Side-chain swaps in a minibinder against a Tsukamurella DUF4188 protein

The chosen site on the DUF4188 domain-containing protein from Tsukamurella posed a mixed chemical problem. Phenylalanines and aliphatic side chains on a helix and neighboring strands formed a greasy surface, with arginines along its borders. A binder had to cover the nonpolar part while leaving those charges access to water or a polar partner.

Target sequence: MNHDMQTDTYDGDLVVFLLGMRPRRAWRLGQAFFVSRAMFRMQAELERDRAAGGALGYLGGFNAIAPTGPIVVQYWRSFAELESYSHATELEHRPAWLTFYRLTHGAGAARVGLWHETYRVPAGAHETIYADLAGPVGLGAAIGTQPLANRGGTSRERIGA

Starting binder, 65 residues: DDEDKMIKLIEKIIRDPDSPDVPELIAELMSMVDPGDQGASFYIEFALFILRWNRRNGDDDDDDD

All structures here were computed rather than measured, and every verdict on binding was a prediction drawn from a modeled interface.

The starting binder met the target mainly through helices 1 and 3, with further contacts from its acidic tail. Each trial applied one or more swaps to the template, meaning the best design up to that point. Swapped residues always belonged to the binder.

Trial 1. With E3→K, F42→A and D64→A, the design underperformed the template in silico by a wide margin. E3 on helix 1 had formed salt bridges with target R37 and R41, and D64 in the tail with target R24. F42 on helix 3 had rested against target F33, S36, R37, F40 and I65. No reliable pose emerged, so charge repulsion and lost nonpolar burial were both plausible causes.

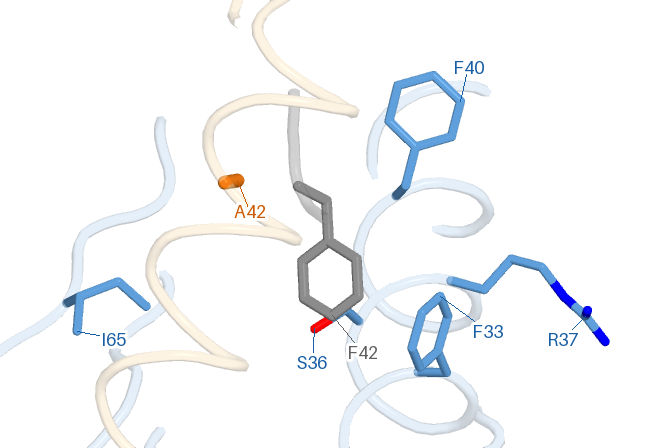
F42→A beside target F33, S36, R37, F40 and I65, with the old side chain gray, the new one orange and target residues blue. The close-ups each come from a single predicted structure, whose polar contacts are dashed; the description keeps to bonds found in a majority of the models.

Trial 2. The swaps I7→A, Y43→F and F49→S together underperformed heavily in silico. I7 on helix 1 had covered target F33 and F34. On helix 3, Y43 had hydrogen-bonded to target R37, and F49 had met target P23, I65 and G69. The variant could not be placed with confidence, perhaps because it gave up both hydrophobic bulk and a hydrogen-bonding hydroxyl.

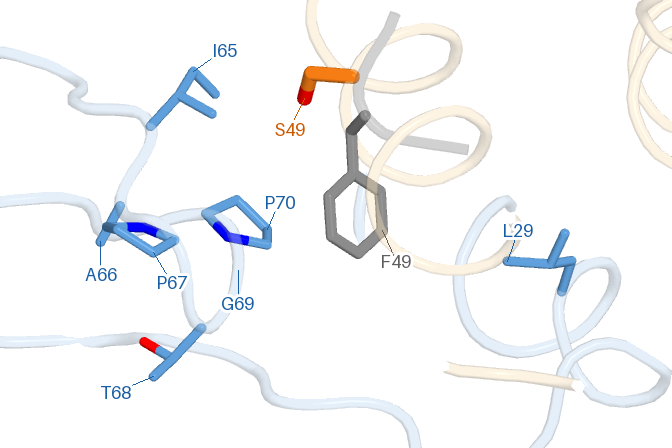
F49→S with target L29 and the stretch from I65 to P70.

Trial 3. D64→F alone performed about level with the template, which was retained. The tail's salt bridge to target R24 gave way to a glancing contact with target R25. That ion pair probably contributed little, as is common for charges on flexible, water-exposed loops.

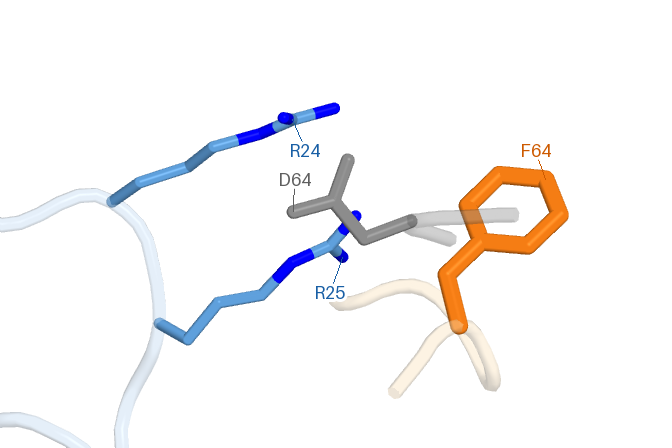
D64→F near target R24 and R25.

Trial 4. Combining I14→H, F46→I and W53→I gave a design that greatly underperformed in silico. I14 on helix 1 had touched target L29. On helix 3, F46 had sat among target A32, F33, I65 and P70, while W53 had lain along target P23 to A26 and L29, hydrogen-bonding to the P23 backbone. Smaller or more polar replacements may have covered these surfaces poorly, but there was no trustworthy pose to inspect.

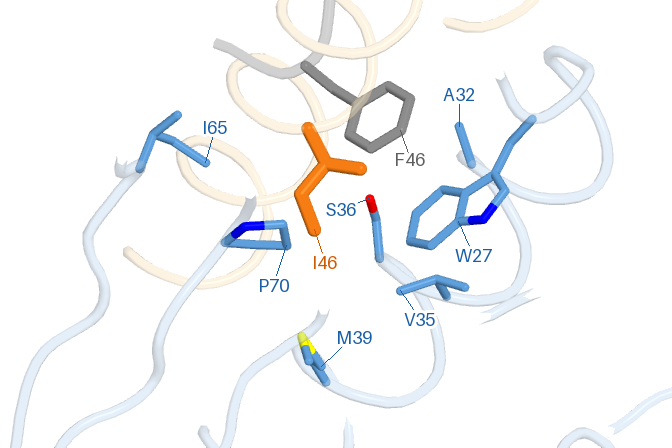
F46→I among target residues including A32, S36, I65 and P70.

Trial 5. I7→M, F46→I and W53→Y also fell far short of the template in silico. The original residues had reached target F33 and F34, the patch between A32 and P70, and the P23 loop, respectively. The new arrangement was uncertain. Sharing F46→I with trial 4 cast suspicion on the loss of that ring, though neither trial isolated it.

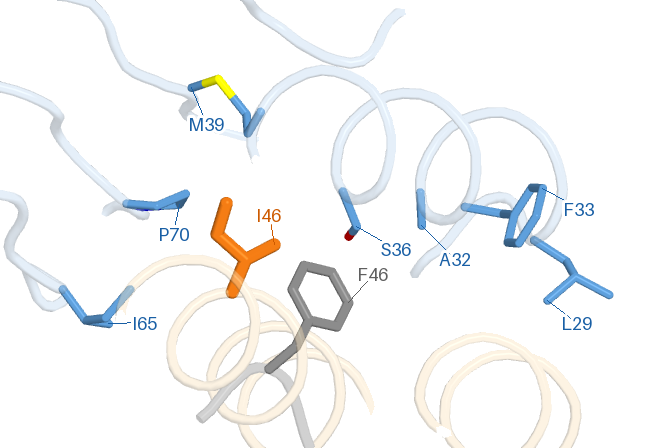
F46→I with target L29, A32, F33, I65 and P70 among its neighbors.

Trial 6. The design carrying E11→L, D21→K and F49→W outperformed the template in silico and replaced it. W49 kept the phenylalanine's contacts with target P23, I65 and G69, added L29, P67, T68 and P70, and hydrogen-bonded to the P67 backbone. Position 11 on helix 1 only grazed target F34 before and after, and position 21 on helix 2 made no lasting contact. The broader indole ring, with its NH donor, was the likeliest explanation, although it was not tested alone.

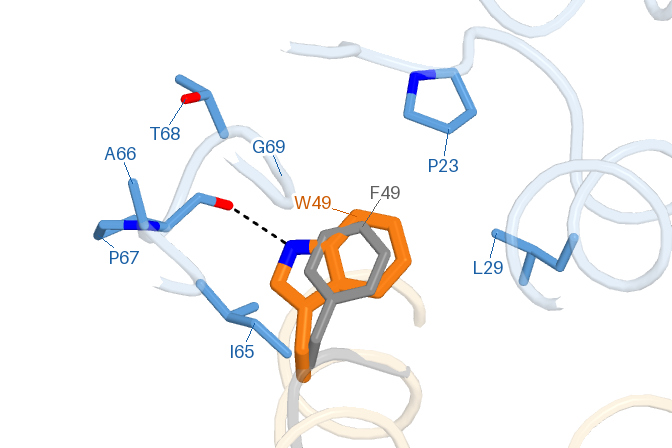
F49→W with target P23, L29 and I65 through G69.

Trial 7. The single swap F42→N underperformed the new template severely in silico. Of the phenylalanine's target partners F33, S36, R37, F40 and I65, asparagine retained only F40. New contacts elsewhere, including binder L11 with target F34, did not compensate. A short polar amide appeared ill suited to a surface that an aromatic ring had spanned.

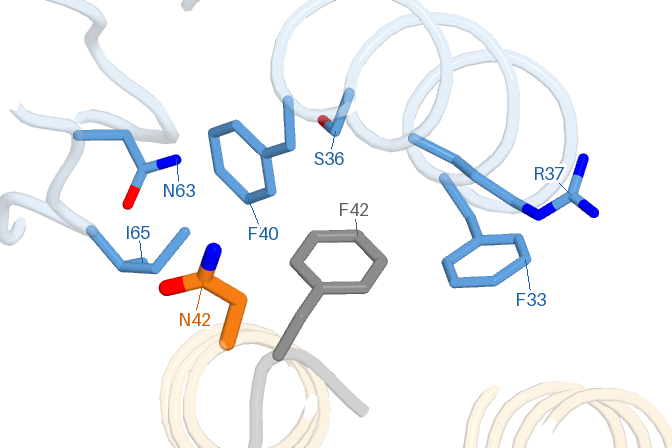
F42→N beside target F33, S36, R37, F40, N63 and I65.

Trial 8. F42→M underperformed in silico, though less drastically. Methionine still reached target S36, R37 and F40 but lost F33 and I65. The order of phenylalanine, then methionine, then asparagine suggested that this position rewarded both nonpolar character and enough breadth to bridge the target's helix and strand.

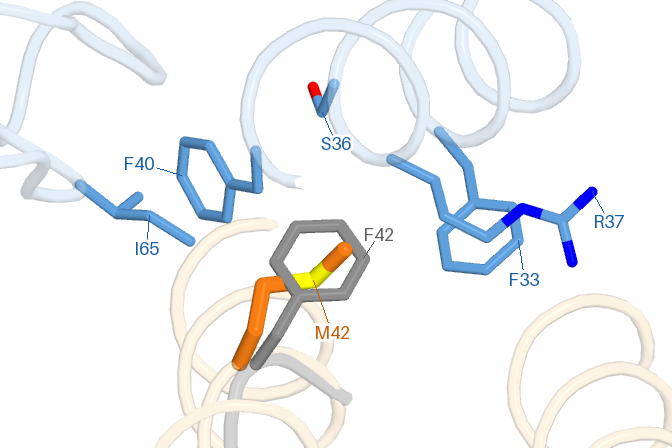
F42→M beside target F33, S36, R37, F40 and I65.

Trial 9. A large computed decline followed I7→H, I14→V and D63→A. The two isoleucines had held helix 1 against target F33, F34 and L29, whereas D63 in the tail had no stable partner. Modeling found no convincing placement. Disruption of the hydrophobic face of helix 1 seemed a likelier cause than the tail swap.

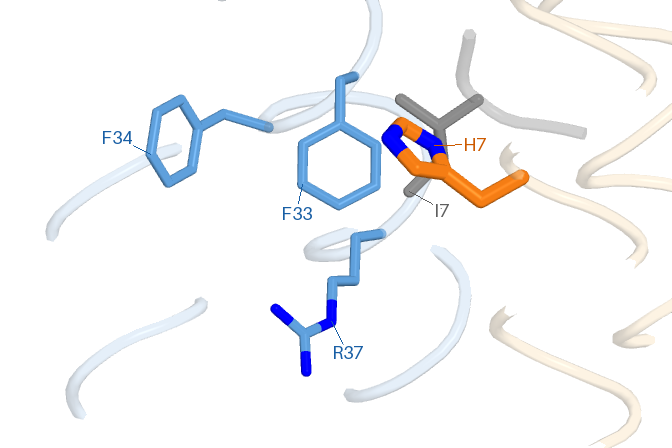
I7→H near target F33, F34 and R37.

Trial 10. I10→V outperformed the template in silico and was carried forward. This helix 1 residue lay against target F33 both before and after losing a methylene group. Nearby, binder L11 gained contact with target F34, and binder I14 with target G30 and F33, while binder W49 lost target P70. The smaller side chain may have let helix 1 settle more closely on the target helix.

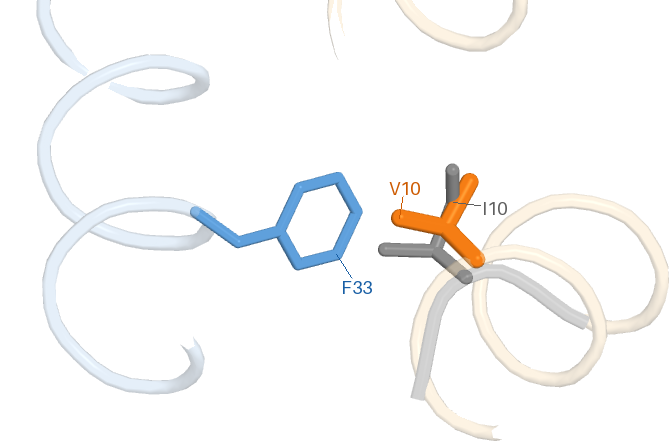
I10→V next to target F33.

Trial 11. With E45→W, the design underperformed sharply in silico. On helix 3, glutamate and tryptophan alike merely brushed target I65. However, binder F42 and F46 both lost I65, and binder W49 lost its packing against target P67, which binder R56 now touched. The bulky ring seemed to unsettle its neighbors without finding a useful surface of its own.

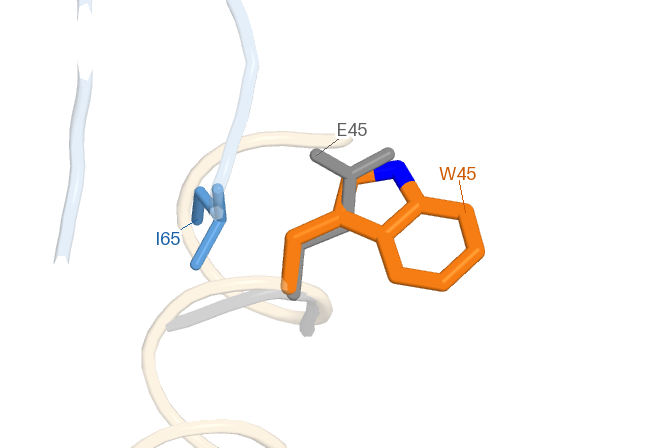
E45→W next to target I65.

Trial 12. I7→V, F46→L and I50→L jointly underperformed by a large computed margin. In the template, I7 had covered target F33 and F34, F46 had met target A32, F33, S36, I65 and P70, and I50 on helix 3 had leaned on target L29. Every replacement was hydrophobic, yet no dependable pose resulted. Shape therefore seemed to matter at one or more of these positions.

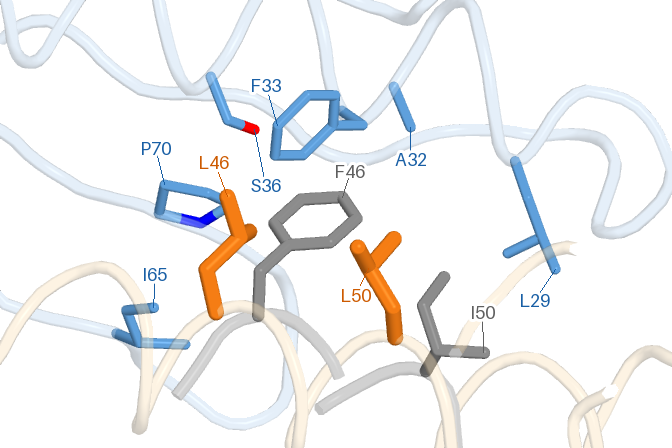
F46→L and I50→L with target L29, A32, F33, S36, I65 and P70.

Trial 13. The set E3→A, Y43→E and E45→R ranked far below the template in silico. E3 had paired with target R37 and R41, Y43 had contacted target F33 and hydrogen-bonded to R37, and E45 had skimmed target I65. The new contacts could not be established. Removing an acid that faced arginines and putting a charge beside target F33 were both possible costs.

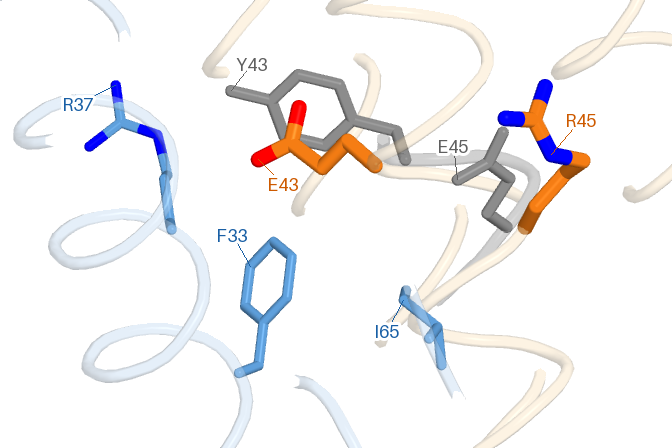
Y43→E and E45→R, overlaid on the template's pose, with target F33, R37 and I65.

Trial 14. On its own, W53→L underperformed the template in silico. Leucine kept target L29 but lost R24, R25 and A26, and its side chain could not hydrogen-bond to the target's P23 backbone. Binder W49 regained target P70 without making up the difference. The target loop appeared to prefer a broad ring, a hydrogen-bond donor, or both.

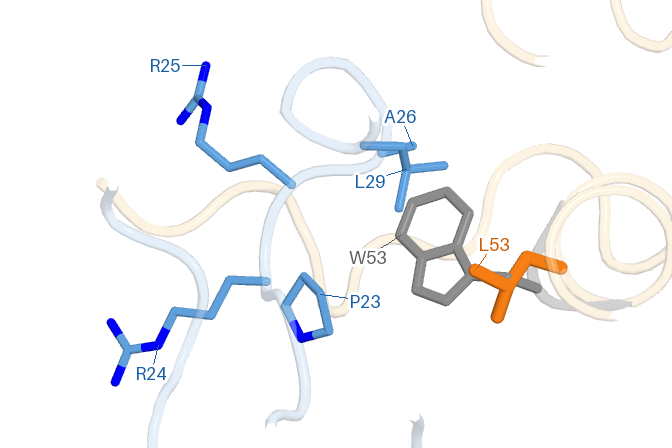
W53→L along target P23 through A26 and L29.

Trial 15. D1→S, W53→F and R56→E roughly matched the template in silico and were not adopted. F53 lacked the tryptophan's hydrogen bond but lay against target P23, R25, A26 and L29. Position 56 on helix 3 lost its faint contact with target P67, and position 1 at the N-terminus stayed unengaged. Elsewhere, binder R52 picked up target P67 and binder I50 left target L29. Set beside trial 14, this hinted that an aromatic face mattered more at position 53 than the hydrogen bond.

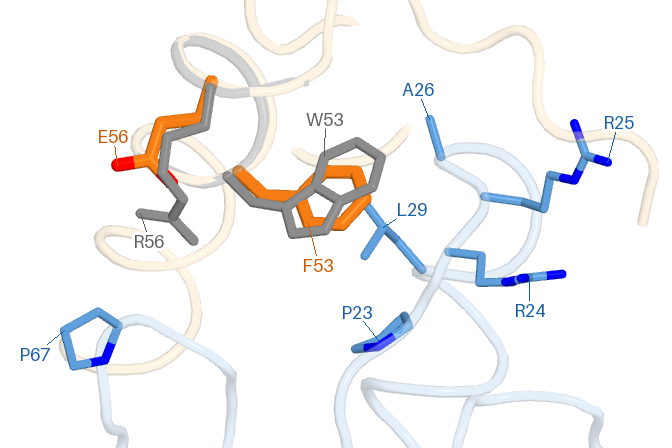
W53→F and R56→E with target P23 through A26, L29 and P67.

Trial 16. Made together, L25→R, E45→A and W53→F strongly underperformed in silico. F53 touched target R25, A26 and L29 without the former hydrogen bond, and binder I50 again lost target L29. A45 sat against target I65, which glutamate had only brushed, and binder position 25 on helix 2 had no persistent target contact either way. The contacts did not explain so large a difference from trial 15. An arginine replacing leucine might have disturbed the binder's own fold.

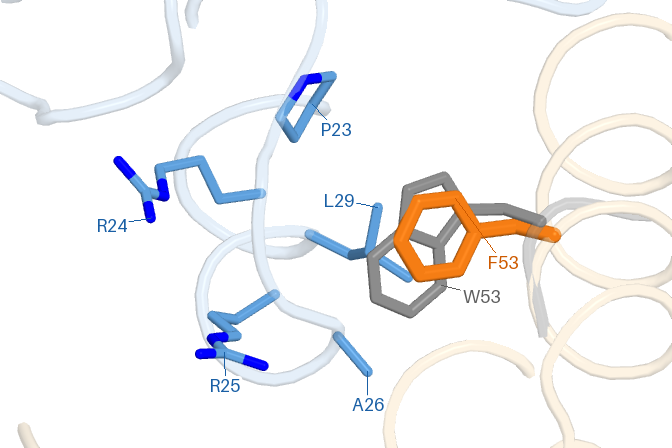
W53→F along target P23 through A26 and L29.

Trial 17. With D1→S, P17→R and G39→M, the design outperformed in silico and became the template. G39 on helix 3 had made no regular contact, whereas M39 reached target F40 and R41. In a binder loop, R17 newly grazed target A26 and L29, and S1 remained unengaged. Binder I14 lost target G30 and F33, and binder F46 lost target S36. Methionine plausibly helped by covering more surface and favoring a helix more than glycine does, but its effect was not separated from the other swaps.

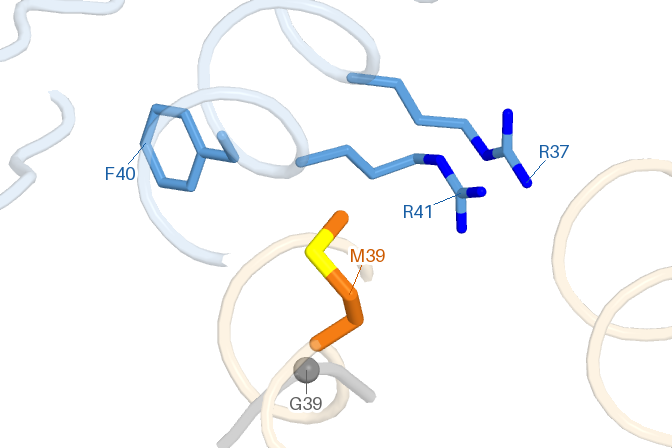
G39→M near target R37, F40 and R41.

Trial 18. V10→Y, W49→Y and D65→W underperformed the template by far in silico. Y10 still met target F33, but binder L11 lost target F34, and binder Y43 lost both its packing and its hydrogen bond with target R37. Y49 gained target P70 while giving up P23, P67, T68 and the backbone hydrogen bond. In the tail, position 65 lost a marginal contact with target R25. Crowding at position 10 and reduced reach at position 49 were both consistent with earlier trials.

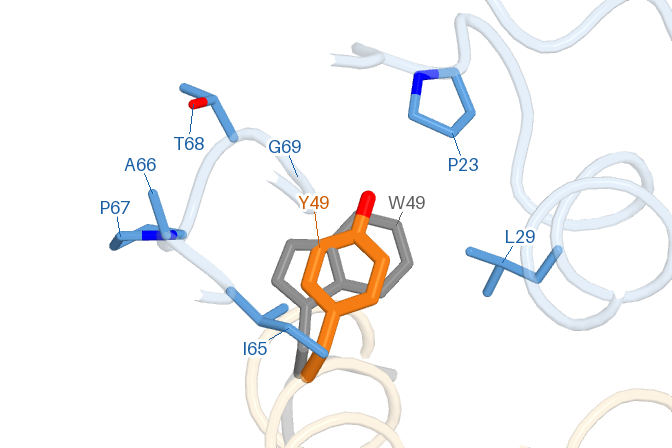
W49→Y with target P23, L29 and I65 through G69.

The best design overall came from trial 17 and far outperformed the starting binder in silico, with a confidently predicted interface. It carried D1→S, I10→V, E11→L, P17→R, D21→K, G39→M and F49→W.

Final sequence: SDEDKMIKLVLKIIRDRDSPKVPELIAELMSMVDPGDQMASFYIEFALWILRWNRRNGDDDDDDD

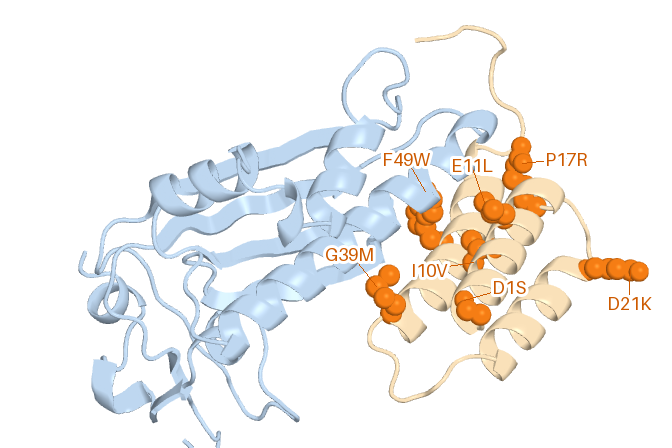
The whole final complex, with the target pale blue, the binder pale orange and side chains that differ from the start as orange spheres.

For this target, the predictions favored an aromatic face on binder helix 3. The clearest cases were F42, bridging the target's helix and I65, and position 53, where tryptophan outperformed leucine against the target's P23 loop and phenylalanine was tolerated in one combination. Evidence from grouped swaps also supported F46 between target F33 and P70, W49 hydrogen-bonding to the target's P67 backbone, and M39 beside target F40.

Around those rings, the predictions favored closely fitted aliphatic residues: binder I7, V10 and L11 over the target's F33 and F34 patch, and binder I14 and I50 on target L29. At position 10, valine did better than the larger isoleucine. Binder E3 and Y43 remained as polar partners for target R37, though neither was tested alone, while the tail's salt bridge appeared dispensable. The predictions argued against small or polar replacements for the central rings, tryptophan at position 45, and treating hydrophobic side chains as interchangeable.